# Substitutions in an antibody Fv against a Fulvivirga cyclophilin-like protein

Target, a cyclophilin-like domain-containing protein from Fulvivirga: MNTDMLTSQIKIIVGSQVFEATLYDNPTSLSLIEQMPFTVELEDYAGKEKIFHPIETLSKTGAPKGADPKVGDIMCYGPWGNIAIFYKNVGYASGLIPMGQMNDIDGFVKALASNSSATFKEDK

Starting Fv: VH: QVQLQESGPGLVAPSQSLSITCTVSGFSLSSAPINWVRQPPGKGLEWLGMILFGSITFYNSALKSRLSISKDNSKSQVFLKMNSLHTDDTARYYCARSGRSGIDYWGQGTTVTVSS VL: DIVLTQSPASLSASVGETVTITCRASGNIDDMLAWYQQKQGKSPQLLVYYADTLEDGVPSRFSGSGSGTQYSLKINSLQPDDFGSYYCQHSYTSEPTFGGGTKLEIK

Predicted complex (target, then binder):
């Protein structure tokens, strides 16, 4: 997919390691950015996703019916209000809202094995 | 193998509280939501609430003021508490694991009778 | 709150017949609907999710369909083991309520 989406760059910090992600310019992603910086504990879901609940509920305005996440994707699951960062393919799921894409997902998952806490902050 | 088993008091007096324990095996409570569902005799299923990862809870809005769901991941147990019981709270109570697609594993349920 | 209305509340049918059960949602649920079968004295079992996807091990004579607010479960060529109660449930919100149920009895 090759679209010129307006995006925001963020950093995700696990201990001393810094990871980068790009968030799309949509109401769901913007409502998360407005809460930054924040620190959360990430948990594993089904051996395929790293998940957390944002401090404030995210906007679902304009959200698609669902999505088919790729490795490195960041999405919100609308019905539960959590954020999922996918490190394996899971197939199409209704209720998923694309939010962005992380660089170096393998490094991120490995870092979380030693320290499950991550700080999210806007880059600039 | 995924299993869920409910353990409850059987008979409870009106105005008292109900406590039911769900013991799970074959999966981690930190990785899957657990739902509570009840079924009065001869009637349909009523969703009561669920507890998610991070101990986030959602409740049936009509019953919310009387319900509390909690868990202990280290014991593989989920707890349902319901206050201020009425005779129409008589039902079979289930705990059940869900994913995004629906409830895929159910306990056998435990019957609770609310009677003087 | 999303309310699910099932119809009919009960029906009688013979082995070999085809039946259809409906579930109407009070608002759009984007195909986030599951169907459950409950046999007398047993726990419910998942049959269908996302409106039309069969759970593993469910016979192909079961099929789900629908979109938006209107959903159906169709059972072709009824077998003796298919009699019992059927429930729909949405997962569109954080309050995933059930429909009222449909009791399927042998004629």
């Amino acid at each position: 997919m090759n679209t010129d989406m307006l995006t925001s760059q963020i950093k995700i910090i696990v201990g001393s390691q810094v990871f980068e992600a790009t968030l799309y310019d949509n109401p769901t992603s913007l409502s998360l950015i407005e809460q930054m910086p924040f620190t959360v504990e990430l948990e594993d879901y089904a051996g395929k996703e790293k998940i957390f609940h944002p401090i404030e509920t995210l906007s679902k305005t304009g959200a698609p019916k669902g999505a088919d996440p790729k490795v490195g994707d960041i999405m919100c699951y609308g019905p539960w209000g959590n954020i999922a960062i996918f490190y394996k393919n899971v197939g199409y799921a209704s209720g998923l809202i694309p939010m962005g894409q992380m660089n170096d997902i393998d490094g991120f998952v490995k870092a979380l094995a030693s320290n499950s806490s991550a700080t999210f902050k806007e880059d600039k | 193998q995924v299993q869920l088993q409910e353990s409850g008091p059987g008979l409870v007096a009106p105005s008292q509280s109900l406590s039911i324990t769900c013991t799970v095996s074959g999966f981690s409570l930190s990785s899957a939501p657990i739902n509570w569902v009840r079924q009065p005799p001869g009637k349909g299923l009523e969703w009561l609430g669920m507890i998610l990862f991070g101990s986030i809870t959602f409740y049936n809005s009509a019953l919310k003021s009387r319900l509390s769901i909690s868990k202990d991941n280290s014991k593989s147990q989920v707890f349902l508490k319901m206050n201020s019981l009425h005779t129409d709270d008589t039902a079979r109570y289930y705990c059940a694991r869900s994913g995004r697609s629906g409830i895929d594993y159910w306990g056998q349920g435990t019957t609770v009778t609310v009677s003087s | 709150d999303i309310v699910l209305t099932q119809s009919p509340a009960s029906l009688s049918a013979s082995v070999g017949e085809t039946v259809t059960i409906t579930c109407r949602a009070s608002g759009n649920i984007d195909d986030m609907l599951a169907w459950y079968q409950q046999k007398q004295g047993k726990s419910p079992q998942l049959l269908v999710y996302y409106a039309d996807t069969l759970e593993d091990g469910v016979p192909s004579r079961f099929s789900g369909s629908g979109s938006g607010t209107q959903y159906s479960l169709k059972i072709n060529s009824l077998q003796p083991d298919d009699f019992g109660s059927y429930y729909c449930q949405h997962s569109y919100t954080s309050e995933p309520t059930f429909g009222g149920g449909t009791k399927l009895e042998i004629k």

The site spans strand residues (including E43, Y45, E49, I51, Y77 and N82), helical P79 and W80, and loop residues H53, K65, S94 and G95. Binder residues carry H: or L: for heavy or light chain and are numbered sequentially along each. Unprefixed residues belong to the target, so H53 is a target histidine. Every structure and outcome here is computed, not measured.

## Round 1: H:S31N, H:L52F, H:R100L

H:S31 grazes D44, Y45 and A46, and H:L52 rests on W80. H:R100 forms a salt bridge with E49, makes a backbone hydrogen bond to Y77, and lies against Y77 and W80. This variant is predicted to bind far more weakly than the starting design, our first baseline. It has no reliable pose. Losing the salt bridge is a plausible cause, though not an isolated one.

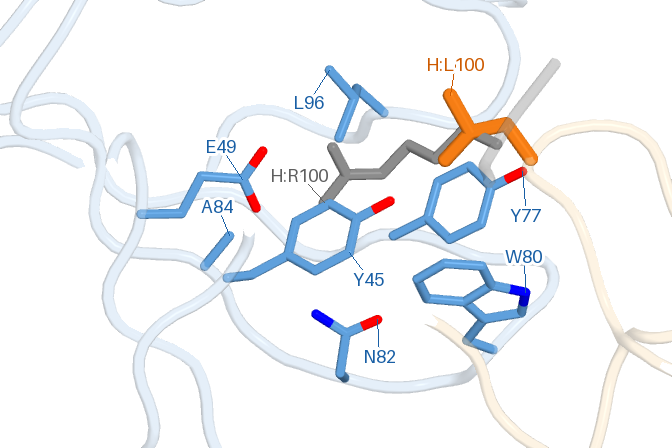
H:R100L near E49, Y77 and W80, with the old side chain gray, the new one orange and target residues blue. Dashes in these pictures mark polar contacts in a single prediction; only those that persist from model to model count as bonds in the text.

## Round 2: H:S31G

H:S31, in CDR-H1, only skims the stretch from D44 to A46. Glycine is predicted to strengthen binding, and this becomes the baseline. It brushes E43, D44, Y45 and I51, while H:R100 gains a backbone hydrogen bond to Y45. Dropping the side chain may let the loop settle more comfortably against the strands.

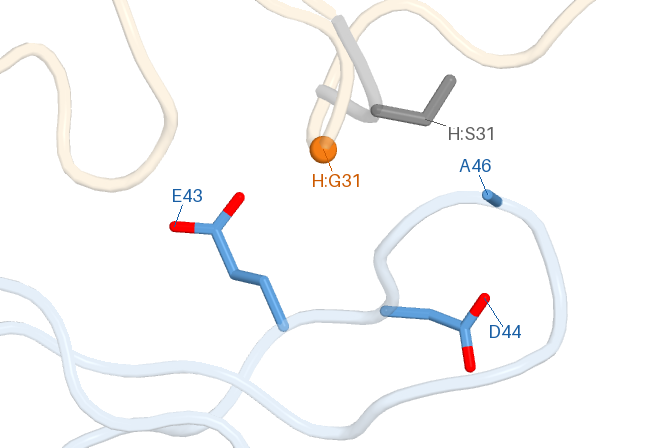
H:S31G beside E43, D44 and A46.

## Round 3: H:G31H, L:Y50F, L:T93F

H:G31 skims the strands, L:Y50 leans on A93, and L:T93 grazes P79. With these substitutions, predicted affinity falls sharply, and no dependable pose emerges. Histidine may crowd the spot that glycine suits.

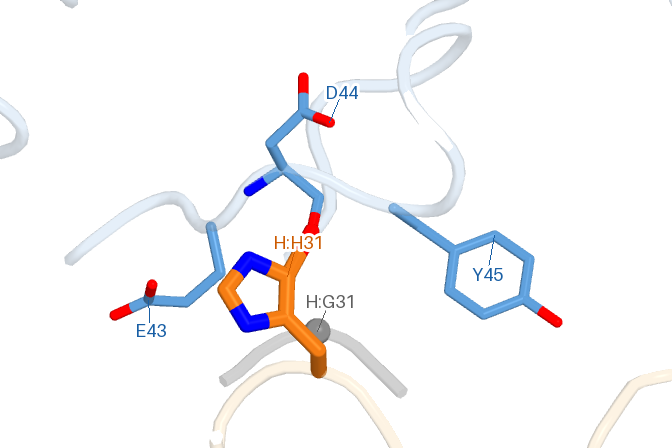
H:G31H beside E43, D44 and Y45.

## Round 4: L:Y50D, L:S94G

L:Y50 contacts A93 from CDR-L2, and L:S94 just reaches P79 from CDR-L3. The variant is predicted to bind much more weakly than the baseline. Its placement is uncertain, so contacts cannot explain why.

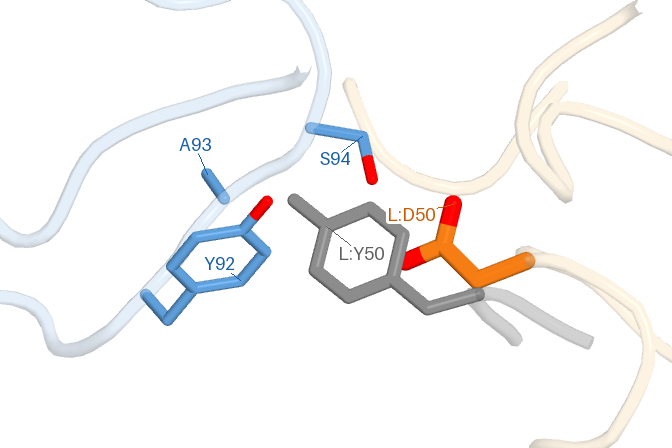
L:Y50D near the target's Y92, A93 and S94.

## Round 5: H:L52H, L:Y50F

H:L52, in CDR-H2, sits on W80, and L:Y50 on A93. The pair is predicted to weaken binding. Both contacts survive and the new phenylalanine adds S94, but H:F58 leaves W80. Histidine may be a poorer partner for the indole than nonpolar leucine.

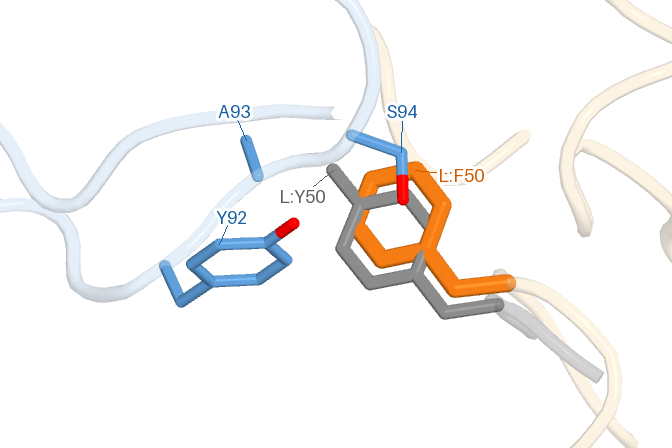
L:Y50F near the target's Y92, A93 and S94.

## Round 6: H:L52S, L:Y92K

H:L52 covers part of W80, while L:Y92 brushes P79. Put these in and modelled affinity drops steeply, with no trustworthy pose. Serine is probably too small and polar to replace leucine, although the lysine could also be responsible.

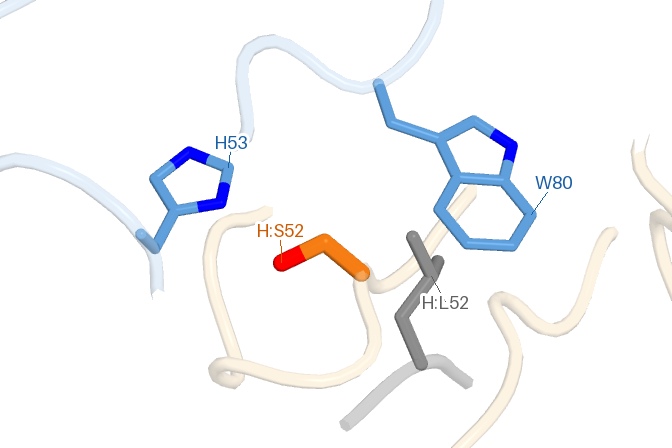
H:L52S beside H53 and W80.

## Round 7: H:P33S, H:L52T, L:D31M

H:P33 lies against Y45 and W80, H:L52 against W80, and L:D31 only grazes K65 in this baseline. Predicted binding is far weaker. New hydrogen bonds join H:T52 to H53 and H:S30 to E43, but H:R100 comes off W80 and H:G54 loses its bond to E43. Extra polar contacts apparently do not make up for a less hydrophobic setting around W80.

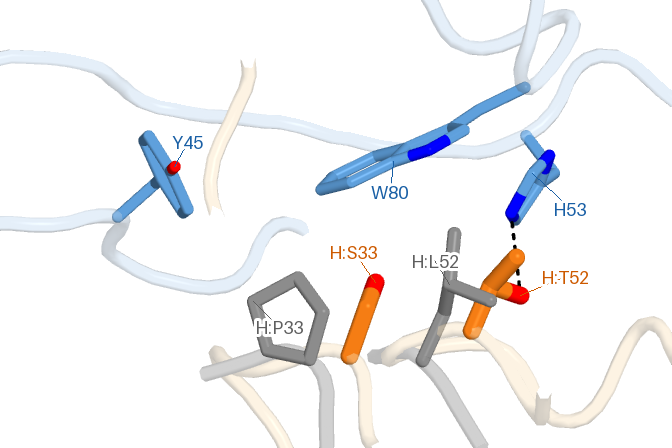
H:L52T and H:P33S around Y45, H53 and W80.

## Round 8: H:G31K, L:Y92F

H:G31 lightly contacts the strands, and L:Y92 skims P79. These substitutions are predicted to weaken binding greatly. Lysine finds no salt bridge despite the acids nearby, H:F53 trades H53 and N82 for Y45, and H:R100 loses its Y45 bond. Bulk at H:31 may displace neighbouring loops.

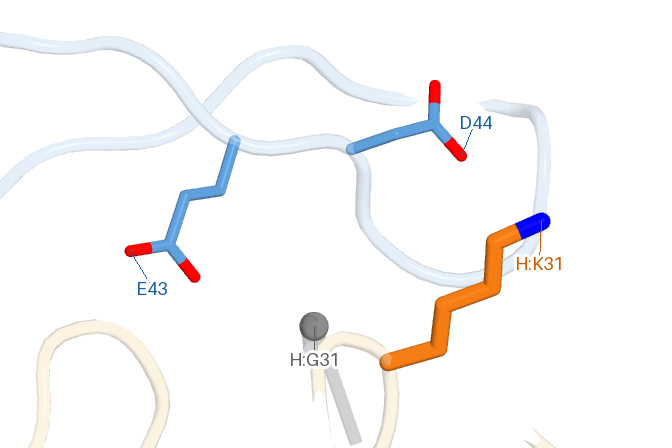
H:G31K beside E43 and D44.

## Round 9: H:P33V, H:I56V

H:P33 touches Y45 and W80, and H:I56 touches H53. With both valines, predicted affinity rises, and the pair joins the baseline. They keep the W80 and H53 contacts, and H:S30 gains a hydrogen bond to E43. However, H:G54 loses its E43 bond, H:R100 its Y45 bond, and H:F58 its packing against W80. Compact nonpolar side chains may fit better, but neither valine can be credited alone.

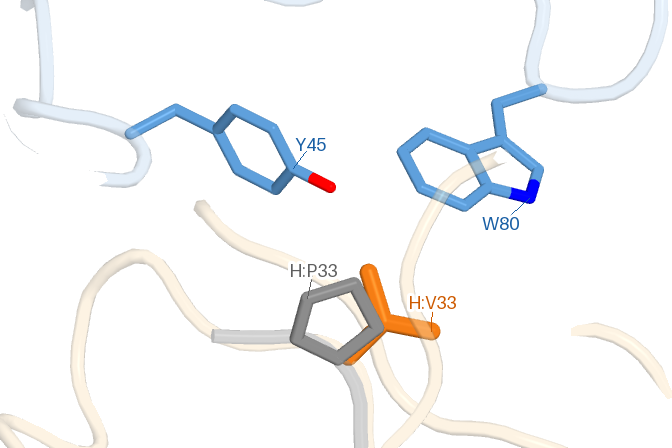
H:P33V beside Y45 and W80.

## Round 10: H:L52W, H:R100M, L:D30W

H:L52 now contacts H53 and W80, H:R100 pairs with E49, and L:D30 lies against K65. This variant is expected to bind far more weakly and cannot be placed reliably. Likely reasons are the removal of two complementary charges and the bulk of two tryptophans.

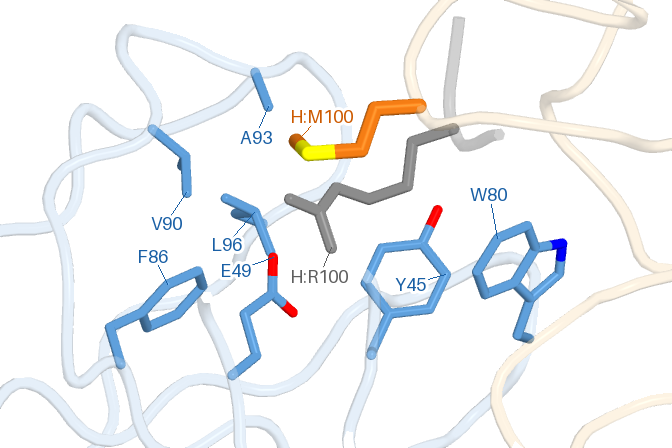
H:R100M laid onto the earlier design's pose, near Y45, E49 and W80.

## Round 11: H:G31S, L:T93H

H:G31 skims E43, D44, Y45 and I51, and L:T93 grazes P79. The prediction is weaker binding. Serine hydrogen-bonds to the D44 backbone, but H:S30 lets go of E43. This agrees with the preference for glycine in round 2, although the histidine may contribute.

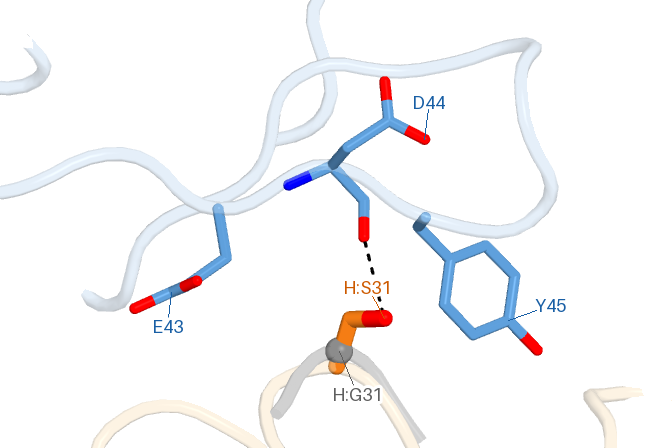
H:G31S beside E43, D44 and Y45.

## Round 12: H:F53D, H:F58K, L:Y50N

H:F53, in CDR-H2, nestles among E43, I51, H53, W80 and N82. H:F58 hardly reaches W80, and L:Y50 rests on A93. Computed affinity rises, and all three substitutions enter the baseline.

H:D53 keeps the I51 contact and hydrogen-bonds to N82 and to both the side chain and backbone of H53. H:G54 regains its E43 bond, while H:K58 and L:N50 make no lasting contact. The polar network is the likeliest source of the gain, seemingly outweighing the like charge of nearby E43, but the aspartate is not tested alone.

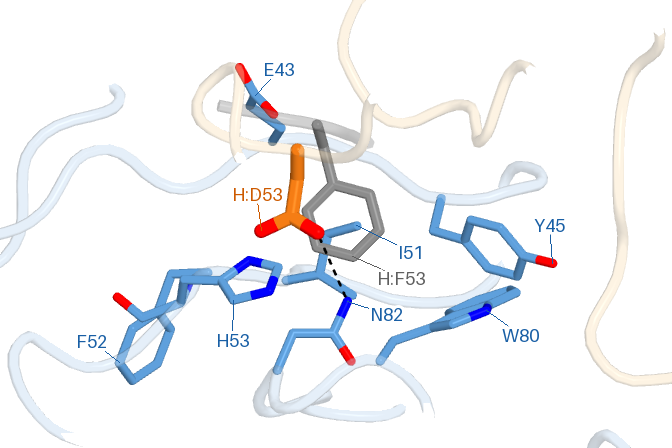
H:F53D among E43, I51, H53, W80 and N82.

## Round 13: H:D53Q, H:R100K, L:S94T

H:D53 bonds to H53 and N82, H:R100 engages E49, Y77 and W80, and L:S94 brushes P79. Predicted binding is much weaker, with no credible pose. Although the substitutions look mild, they may disturb two polar networks that depend on side-chain length and shape.

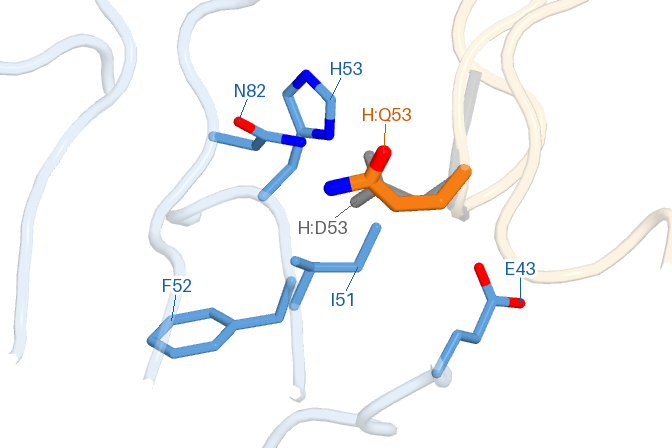
H:D53Q laid onto the earlier design's pose, near E43, H53 and N82.

## Round 14: H:G54T, H:G99D, L:T93N

The H:G54 backbone bonds to E43, H:G99 skims Y45 and W80, and L:T93 grazes P79. This set is predicted to weaken binding severely. Threonine presses on F52 and H53, and H:D53 loses its backbone-mediated bonds with H53. A branched residue may reshape the turn, and the new charge beside two aromatic rings could add a cost.

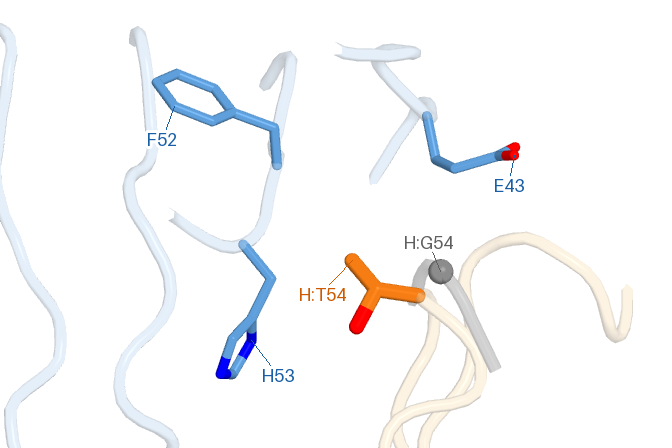
H:G54T near E43, F52 and H53.

## Round 15: H:D53P

H:D53 touches I51 and hydrogen-bonds to H53 and N82. With proline there, predicted affinity falls. The ring contacts E43 and I51 but makes none of those bonds. H:G54 also loses its E43 bond, and the H:R100 backbone bond moves from Y77 to Y45. This single substitution supports the idea that packing alone is second best at H:53.

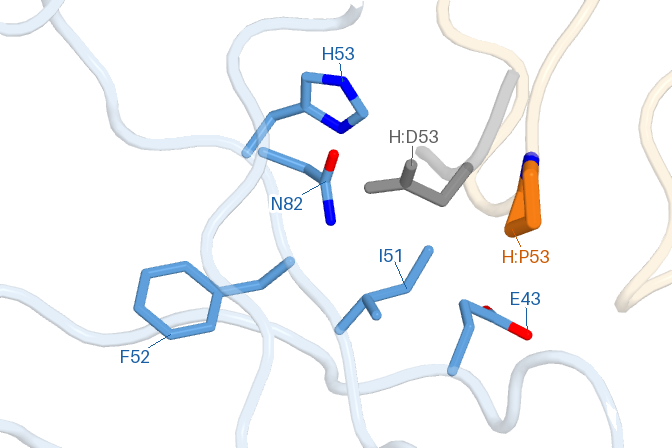
H:D53P among E43, I51, H53 and N82.

## Round 16: H:D53T, H:R100K

H:D53 holds H53 and N82, while H:R100 reaches E49, Y77 and W80 from CDR-H3. The variant is predicted to bind far more weakly than the baseline. Threonine retains I51 and a bond to H53 but misses N82. Lysine keeps the salt bridge and aromatic packing, yet loses the backbone bond to Y77. Positive charge alone may not replace arginine, though the two substitutions cannot be separated.

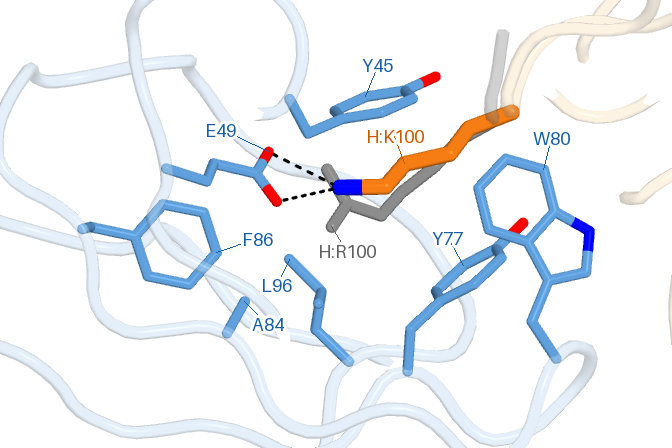
H:R100K near Y45, E49, Y77 and W80.

## What this target wants

The best design comes from round 12 and is predicted to bind far more strongly than the start. It carries H:S31G, H:P33V, H:F53D, H:I56V, H:F58K and L:Y50N.

Final Fv: VH: QVQLQESGPGLVAPSQSLSITCTVSGFSLSGAVINWVRQPPGKGLEWLGMILDGSVTKYNSALKSRLSISKDNSKSQVFLKMNSLHTDDTARYYCARSGRSGIDYWGQGTTVTVSS VL: DIVLTQSPASLSASVGETVTITCRASGNIDDMLAWYQQKQGKSPQLLVYNADTLEDGVPSRFSGSGSGTQYSLKINSLQPDDFGSYYCQHSYTSEPTFGGGTKLEIK

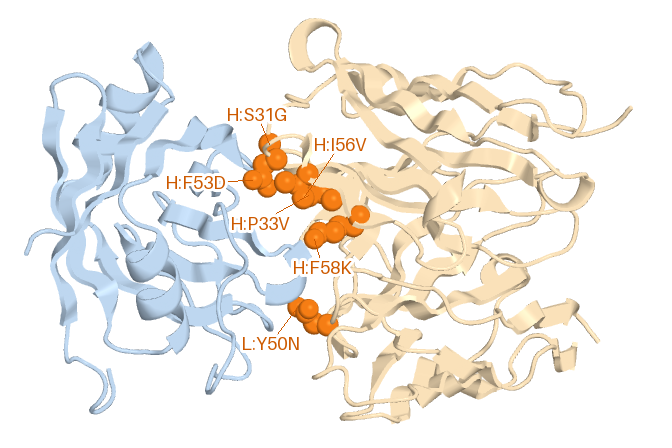
The final complex, with the target pale blue, the binder pale orange and side chains that differ from the start as orange spheres.

The predictions favor two polar anchors: arginine at H:100 for E49, Y77 and W80, and aspartate at H:53 for H53 and N82. Around them, they favor modest aliphatic side chains, with H:V33 and H:L52 on W80 and H:V56 on H53. Glycine suits H:31, the only gain traced to a single substitution, and probably H:54, which joins H:S30 in bonding to E43. On the light chain, L:D30 and L:D31 meet K65, and L:M32 lies against Y77, S94 and G95. Aromatic rings at H:58 and L:50 appear dispensable.

The same predictions argue against adding bulk at H:31 or H:54, thinning the hydrogen bonds at H:53, and replacing H:L52 or H:R100. Those last two positions only ever change alongside others, so the case for keeping them rests on a consistent pattern of predicted losses.